Redesigning a nanobody against a chromosome segregation ATPase

The target is a chromosome segregation ATPase from Nostocales, possibly a single domain of it.

Target sequence: MQTPESEKTQPQITQSVNGNWYLVSVRAKKRDFFLKYLKLAITQNKLQDLIVAIEIPQASVYEDFVLLNLSNFKAARSELQKIENFQSIERQPLNPEQVSRMLGMV

Starting nanobody, numbered sequentially rather than by an antibody scheme: EVQVVESGGGLVQPGGSLRLSCAASGFSAGFPIIYLGWYRQAPGNQHERVAIITSNGNTDYPDSVKGRFTISRDNAKNTGYLQMNSLKSEDTAVYYCATLARTWGFGIGAYWGQGTQVTVSS

Predicted structure:
């Protein structure tokens, strides 16, 4: 369920990002733990230019998924595979319009 | 265009079995289902996920059904299945199938069926 007041900001998907959006599958019921360790890994290994943005789709079918904007798929996948609870990443990127719909922005 | 249709629900005695099917059609040729999940909702209860299977074949179940329910898929037919054994009255609910799959020109979409009723009653 999406509420009108649930988000603090709704940045434009295309603003200041040069990468593509990818659907990332995480182990069942472990998305919050995955995100915690992902954010830690980004900071500790200085991956901000590689893993450019993180977005959380809201529908229940996506509860074990995250959206990542990646500047280099192969390099990012190599780093993601080291993170606990990572499961898989879809090789084909998402178009920006699909990402906007998954986030409830259009 | 894209359709997801559940079947196989019905009335069954406690201890019985049912097999639900989830047929997905209208997707781009050659792209398998990325994710298939079964969900249920009984009156007065929240929506509960009871089984998932990913494109890599990974599965998960909540403790309430683990050991009794088995999800599987046939990628060639874009069809998923839920085998439900040792059914209990607590399993009475409407069961929904949800899929994530690629579509022509739109990337990945989420598709839900309309549900199939499962009633476990003596």
């Amino acid at each position: 369920m999406q509420t009108p007041e649930s988000e603090k900001t709704q940045p434009q998907i295309t603003q200041s990002v040069n990468g593509n959006w990818y659907l990332v599958s995480v182990r069942a019921k472990k998305r919050d733990f995955f995100l915690k360790y992902l954010k830690l890994a980004i900071t500790q290994n200085k991956l901000q230019d590689l893993i450019v943005a993180i977005e959380i789709p809201q529908a229940s079918v996506y509860e074990d998924f995250v959206l990542l904007n990646l500047s280099n798929f192969k390099a990012a996948r190599s780093e993601l595979q080291k993170i606990e609870n990572f499961q898989s990443i879809e090789r084909q990127p998402l178009n920006p319009e699909q990402v906007s719909r998954m986030l409830g922005m259009v | 265009e894209v359709q997801v249709v559940e079947s196989g629900g019905g009335l069954v005695q406690p201890g019985g079995s049912l097999r639900l099917s989830c047929a997905a059609s209208g997707f781009s040729a050659g792209f398998p289902i990325i994710y298939l999940g079964w969900y249920r909702q009984a009156p007065g209860n929240q929506h509960e996920r009871v089984a998932i299977i990913t494109s890599n074949g990974n599965t998960d179940y909540p403790d309430s059904v683990k050991g009794r329910f088995t999800i599987s898929r046939d990628n060639a037919k874009n069809t998923g299945y839920l085998q439900m054994n040792s059914l209990k009255s607590e399993d009475t609910a409407v069961y929904y199938c949800a899929t994530l799959a690629r579509t022509w020109g739109f990337g990945i979409g989420a598709y839900w069926g309309q549900g199939t009723q499962v009633t476990v009653s003596s």

All structures and binding outcomes here are computed predictions, not measurements.

What happens when F106G removes an aromatic ring from the binder's CDR3?

Result: The mutant is predicted to bind more weakly than the starting design, which remains the incumbent. F106 only grazes target N95, Q98 and R101, yet the mutant has no reliable pose. Such light contacts do not readily explain the loss, though glycine may loosen the loop.

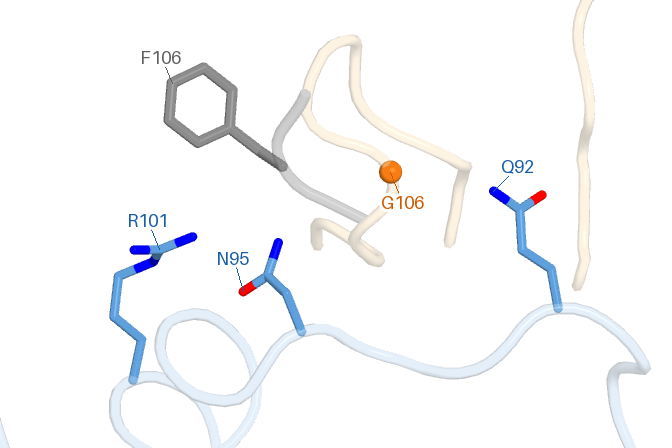
F106G overlaid on the earlier pose near target Q92, N95 and R101, with the old side chain gray, the new residue orange and the target blue. Each close-up shows one of several predicted models, with close polar atoms joined by dashes; the description keeps to bonds found in a majority of the models.

How does the binder fare with D60Q in CDR2 and G109A in CDR3?

Result: The pair ranks worse. Binder D60 rests on target A28 and forms a salt bridge with K29, while G109 just reaches target Y62 and Q98. Neutral glutamine cannot preserve the charge pairing, a plausible cost, but the mutant's placement is uncertain and either change could be responsible.

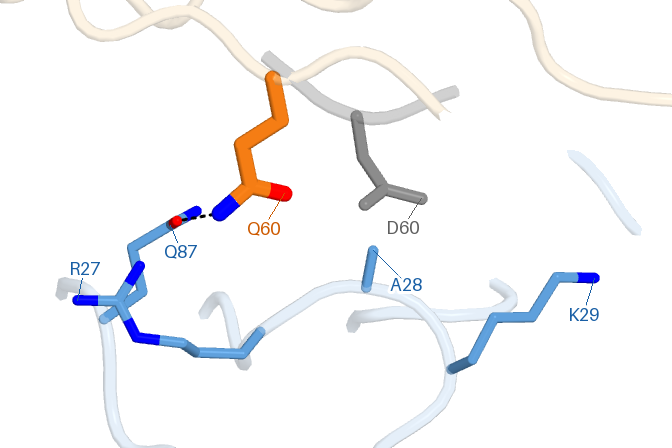
D60Q beside target R27, A28, K29 and Q87.

What about F106D, I108N and A110Y, all in the binder's CDR3?

Result: Predicted binding is far weaker, with no dependable pose. Binder I108 lies against target L23 and L94, and its backbone hydrogen-bonds to Q98; the other two positions make only glancing contact. Polar asparagine probably suits those leucines poorly, although the added charge at 106 and bulk at 110 may also matter.

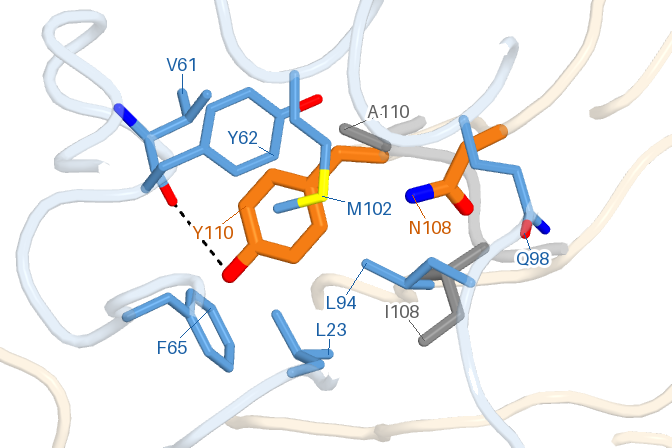
I108N and A110Y among target L23, V61, Y62, L94 and Q98.

What comes of pairing Y35T in the binder's CDR1 with N56R in CDR2?

Result: The combination is expected to hurt. Binder Y35 covers hydrophobic target V61 and F65, whereas N56 merely skims target Q87 and S88. Threonine may be too short to replace the ring, but the new contacts are unresolved and arginine's effect cannot be separated.

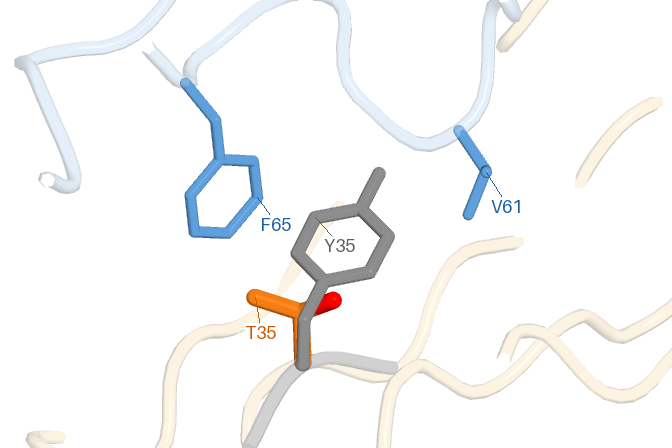
Y35T next to target V61 and F65.

Suppose the binder takes Y35V, R102Y and I108F together?

Result: This mutant ranks far worse and cannot be placed with confidence. In the incumbent, CDR3 residue R102 lies along target Q92, hydrogen-bonds to its backbone and forms a salt bridge with E90. Removing that charge while reshaping the binder's hydrophobic contacts at 35 and 108 may disturb too much at once.

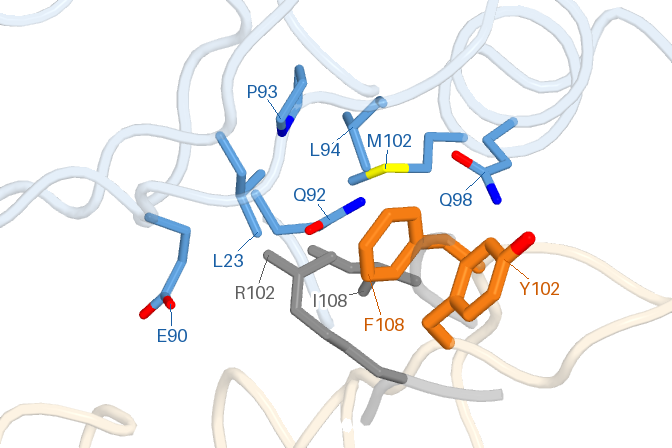
I108F and R102Y with target L23, E90, Q92, L94 and Q98.

How do N58W in the binder's CDR2 and R102H in CDR3 compare with the incumbent?

Result: They are predicted to weaken binding, and the starting design stays. Binder N58 sits against target Q87 and hydrogen-bonds to it, an arrangement bulky tryptophan may not reproduce. Histidine, shorter than arginine and mostly neutral, is also a less likely partner for target E90. No trustworthy pose is available to check either idea.

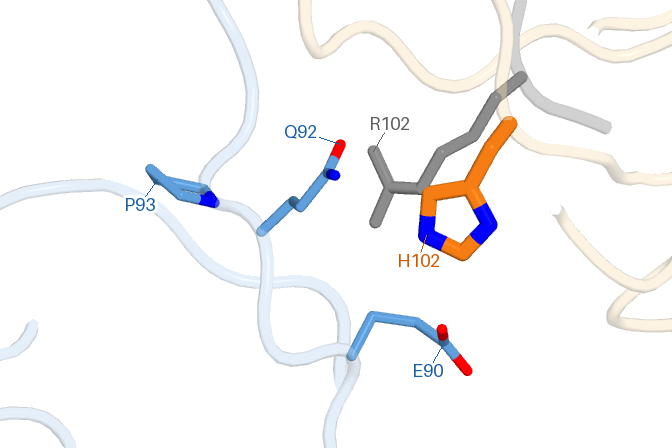
R102H near target E90, Q92 and P93.

What does swapping one isomer for another, L100I, do in the binder's CDR3?

Result: The mutant is predicted to bind far more tightly and becomes the incumbent. Both side chains nestle against target V61, Y62 and F65. Isoleucine branches closer to the backbone, so it may fit this hydrophobic patch better or steady the loop. Elsewhere, binder Y61 gains a backbone hydrogen bond to target K29.

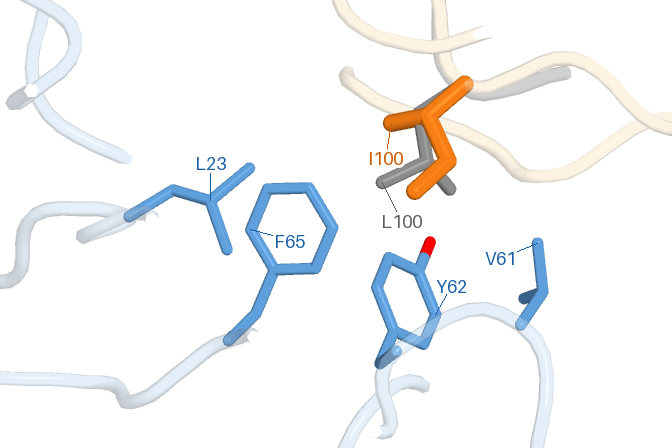
L100I with target L23, V61, Y62 and F65.

With I100 in place, what follows from I34K in the binder's CDR1?

Result: It ranks worse and is dropped. Lysine keeps isoleucine's contact with target E90 and adds a salt bridge to it. However, binder Y35 loses its packing against target V61, as does binder N58 against target Q87. The new charge pair apparently does not make up for the disturbed fit nearby.

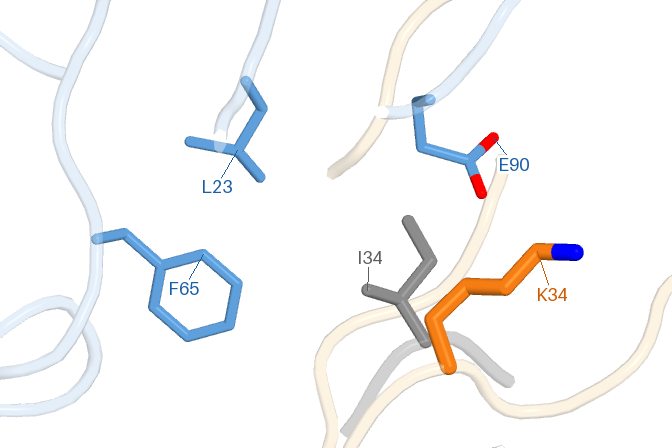
I34K beside target L23, F65 and E90.

How does the incumbent respond to Y35V, R102Y and I108T?

Result: The trio is expected to hurt badly, and the pose becomes uncertain. Beforehand, binder Y35 meets target V61 and F65, R102 pairs with target E90, and I108 touches target L23, L94 and M102. Valine and threonine offer less nonpolar surface and tyrosine lacks the charge, so all three could contribute.

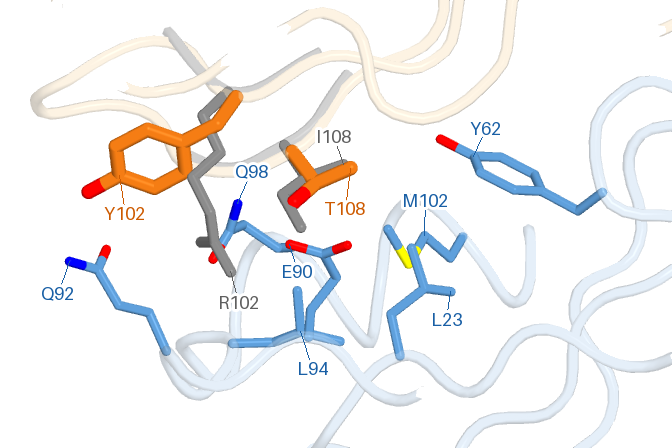
I108T and R102Y overlaid on the earlier pose near target L23, E90, Q92, L94 and M102.

What if F106G is combined with G107N in the binder's CDR3?

Result: Together they are predicted to strengthen binding, and both are carried forward. Position 106 gives up a backbone hydrogen bond to target Q98 and now just brushes Q92. Binder N107 hydrogen-bonds to target N95, where glycine only grazed Q98, and binder A110 gains contact with target V61.

Since F106G alone ranks worse, the new amide is a tempting explanation. That earlier mutant lacks I100, however, so the comparison does not isolate it.

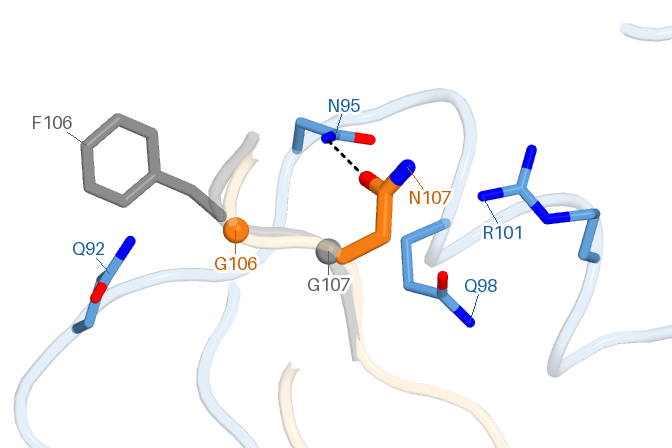
G107N and F106G among target Q92, N95, Q98 and R101.

Where do R102M and G109P, both in CDR3, leave the binder?

Result: It ranks far worse, with no settled pose. Methionine cannot make arginine's side-chain hydrogen bond to the backbone of target Q92. Binder G109 hardly meets target Y62, but proline restricts the backbone and could reshape the loop. This mutant cannot tell the two effects apart.

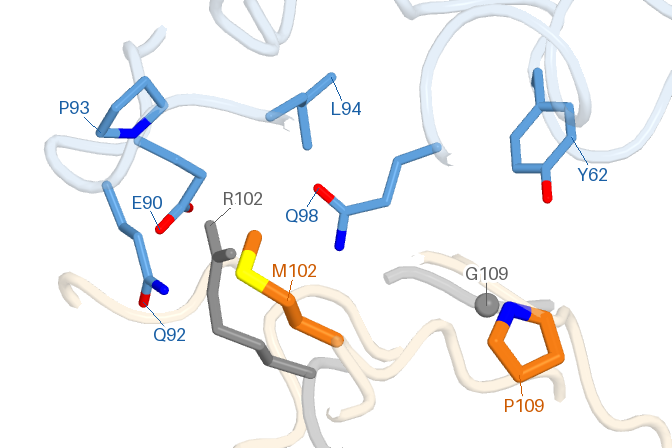
R102M and G109P with target Y62, E90, Q92 and L94.

And if R102M comes with P32R in the binder's CDR1 and T103D in CDR3?

Result: This set is predicted to bind more tightly and becomes the incumbent. Binder R32 forms a salt bridge with target E90, where proline had no lasting contact. Binder M102 trades arginine's contacts with target Q92 for packing against E90 and L94, while binder 103, previously out of contact, lightly touches target Q92.

Backbone hydrogen bonds also appear from binder W104 to target Q92 and binder G106 to target N95, although I34 and A110 lose their packing against target F65 and V61, respectively. Arginine at 32 may supply the charge and free 102 for a hydrophobic role, but no change earns sole credit. Methionine's acceptance here casts suspicion on proline in the previous mutant.

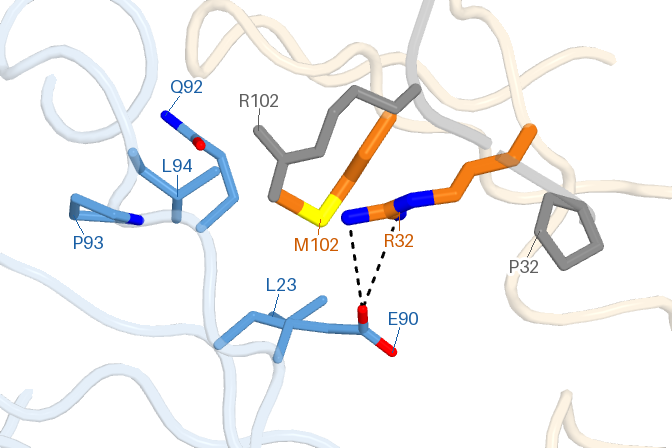
R102M and P32R near target L23, E90, Q92 and L94.

What is the effect of removing that binder side chain with M102G?

Result: The change is predicted to weaken binding sharply. Methionine's contacts with target E90 and L94 vanish, glycine makes no stable replacements, and binder I108 loses its packing against target Q98. The side chain at 102 seems to fill useful space and may support the rest of CDR3.

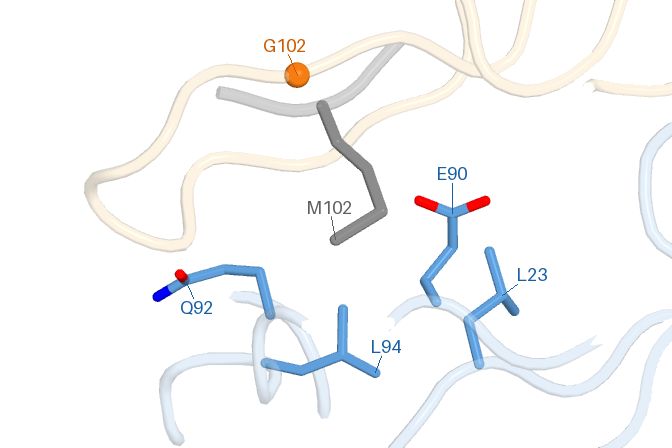
M102G beside target L23, E90, Q92 and L94.

How does a run of binder CDR3 changes, W104S, G105H and G106M, turn out?

Result: It ranks far worse. Position 104 loses its packing and backbone hydrogen bond with target Q92, and 105 loses its backbone hydrogen bond to target N95. Binder M106 keeps the backbone bond to target N95 and spreads along Q92 through N95, while binder S55 and D103 gain hydrogen bonds.

Those gains apparently fall short, perhaps because binder Y35 and A110 also slip off target V61 and Y62, respectively.

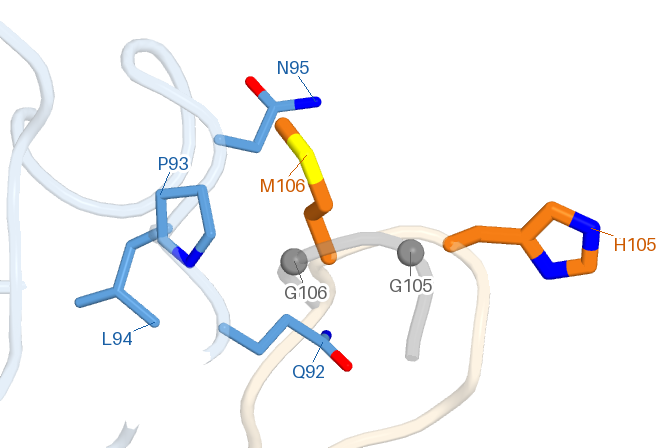
G106M and G105H along target Q92, P93, L94 and N95.

What do two phenylalanines, S55F in CDR2 and I108F in CDR3, do for the binder?

Result: Much weaker binding is predicted. Position 55 stays on the fringe near target E90. Binder F108 still meets target L94, Q98 and M102 and exchanges Y62 for L23, but it lacks isoleucine's backbone hydrogen bonds to target Q98 and R101. The ring may push the backbone out of position, though S55F could share the blame.

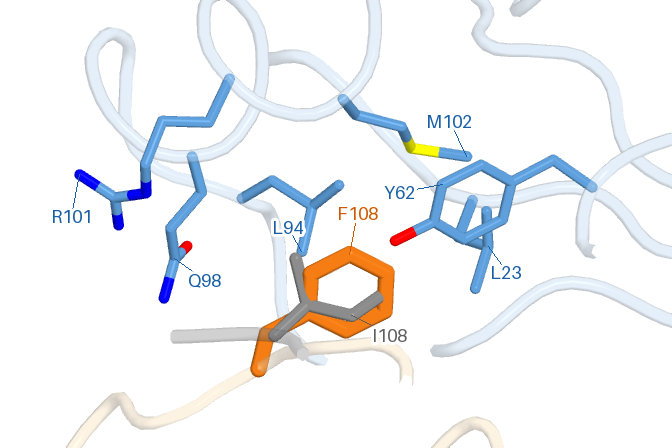
I108F among target L23, Y62, L94, Q98, R101 and M102.

What happens with A98V, W104L and N107L in the binder's CDR3?

Result: These changes are expected to hurt. Binder 98 remains at the edge of target V61. L104 retains the backbone hydrogen bond to target Q92 but not tryptophan's packing, and L107 replaces a hydrogen bond to target N95 with packing against N95 and Q98.

Leucine may be a poorer partner for these polar amides. Contacts also shift elsewhere, with binder Y35 leaving target V61 and binder A110 moving onto it from target Y62, so the cause stays open.

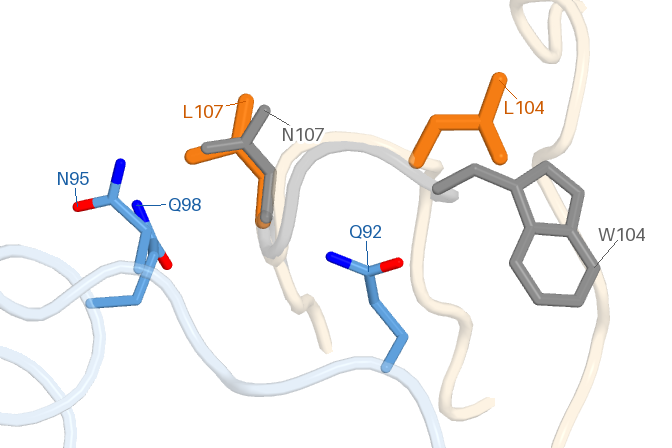
N107L and W104L near target Q92, N95 and Q98.

How does G109Y, on its own in the binder's CDR3, compare?

Result: The mutant is predicted to bind far more weakly. Glycine skims target Y62, whereas tyrosine finds no consistent partner. Binder Y35 loses target V61, and contacts rearrange at binder R49, S55 and N58. Such distant effects suggest that glycine's small size or flexibility helps seat the whole binder.

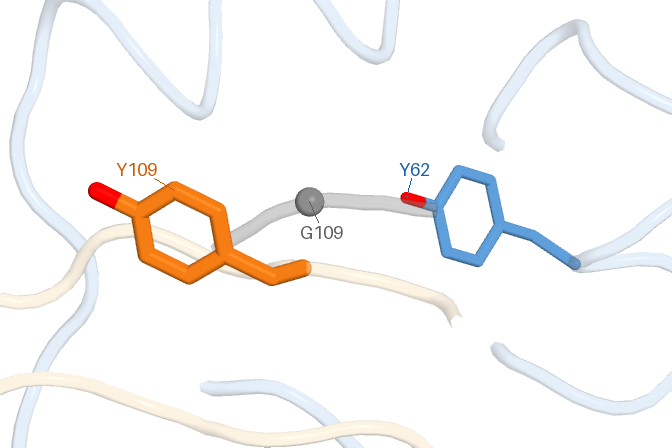
G109Y next to target Y62.

What does N56L do in the binder's CDR2?

Result: Predicted binding is essentially unchanged, and the incumbent stays. Leucine, like asparagine, only brushes target Q87 and S88, so this peripheral position seems to accept either. Binder A110 loses its packing against target Y62 without an evident net cost.

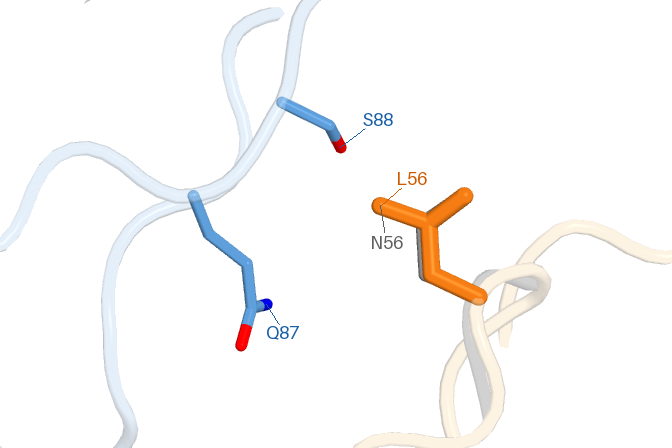
N56L beside target Q87 and S88.

The best design overall carries P32R, L100I, R102M, T103D, F106G and G107N. It ranks far better than the start, and its interface is predicted with confidence.

Final sequence: EVQVVESGGGLVQPGGSLRLSCAASGFSAGFRIIYLGWYRQAPGNQHERVAIITSNGNTDYPDSVKGRFTISRDNAKNTGYLQMNSLKSEDTAVYYCATIAMDWGGNIGAYWGQGTQVTVSS

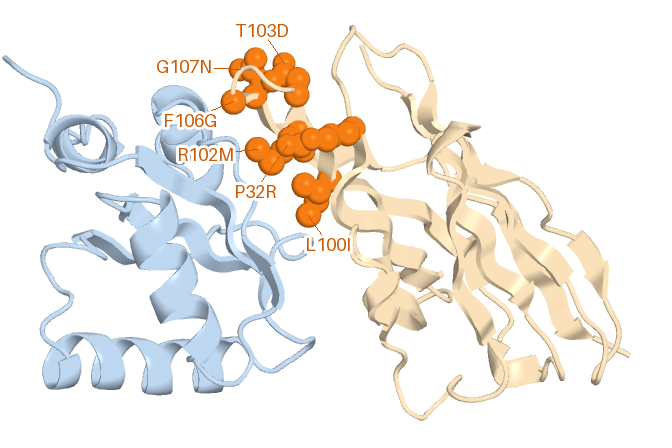
The final complex, with the target pale blue, the binder pale orange and side chains that differ from the start as orange spheres.

What, then, does this target want from a binder?

The predictions favor closely fitted hydrophobic side chains on two patches. Binder I100 and aromatic Y35 cover the target's V61, Y62 and F65, with isoleucine much preferred to leucine at 100. Binder M102 and I108 cover the surface around target L94.

Around these, they favor complementary charges: binder R32 with target E90, framework R49 with target E63 and D64, and binder D60 with target K29. The binder's N58 and N107 amides hydrogen-bond to target Q87 and N95, respectively, and its W104 rests on target Q92. The CDR3 backbone bonds to target Q92, N95, Q98 and R101, probably helped by the binder's glycines at 105, 106 and 109.

The predictions argue against stripping the side chain from binder 102, putting bulk at 109, or adding a salt bridge at the expense of existing packing, as with I34K. Every mutant replacing binder Y35, W104 or I108 also ranks worse, though always alongside other changes, so these residues are best kept.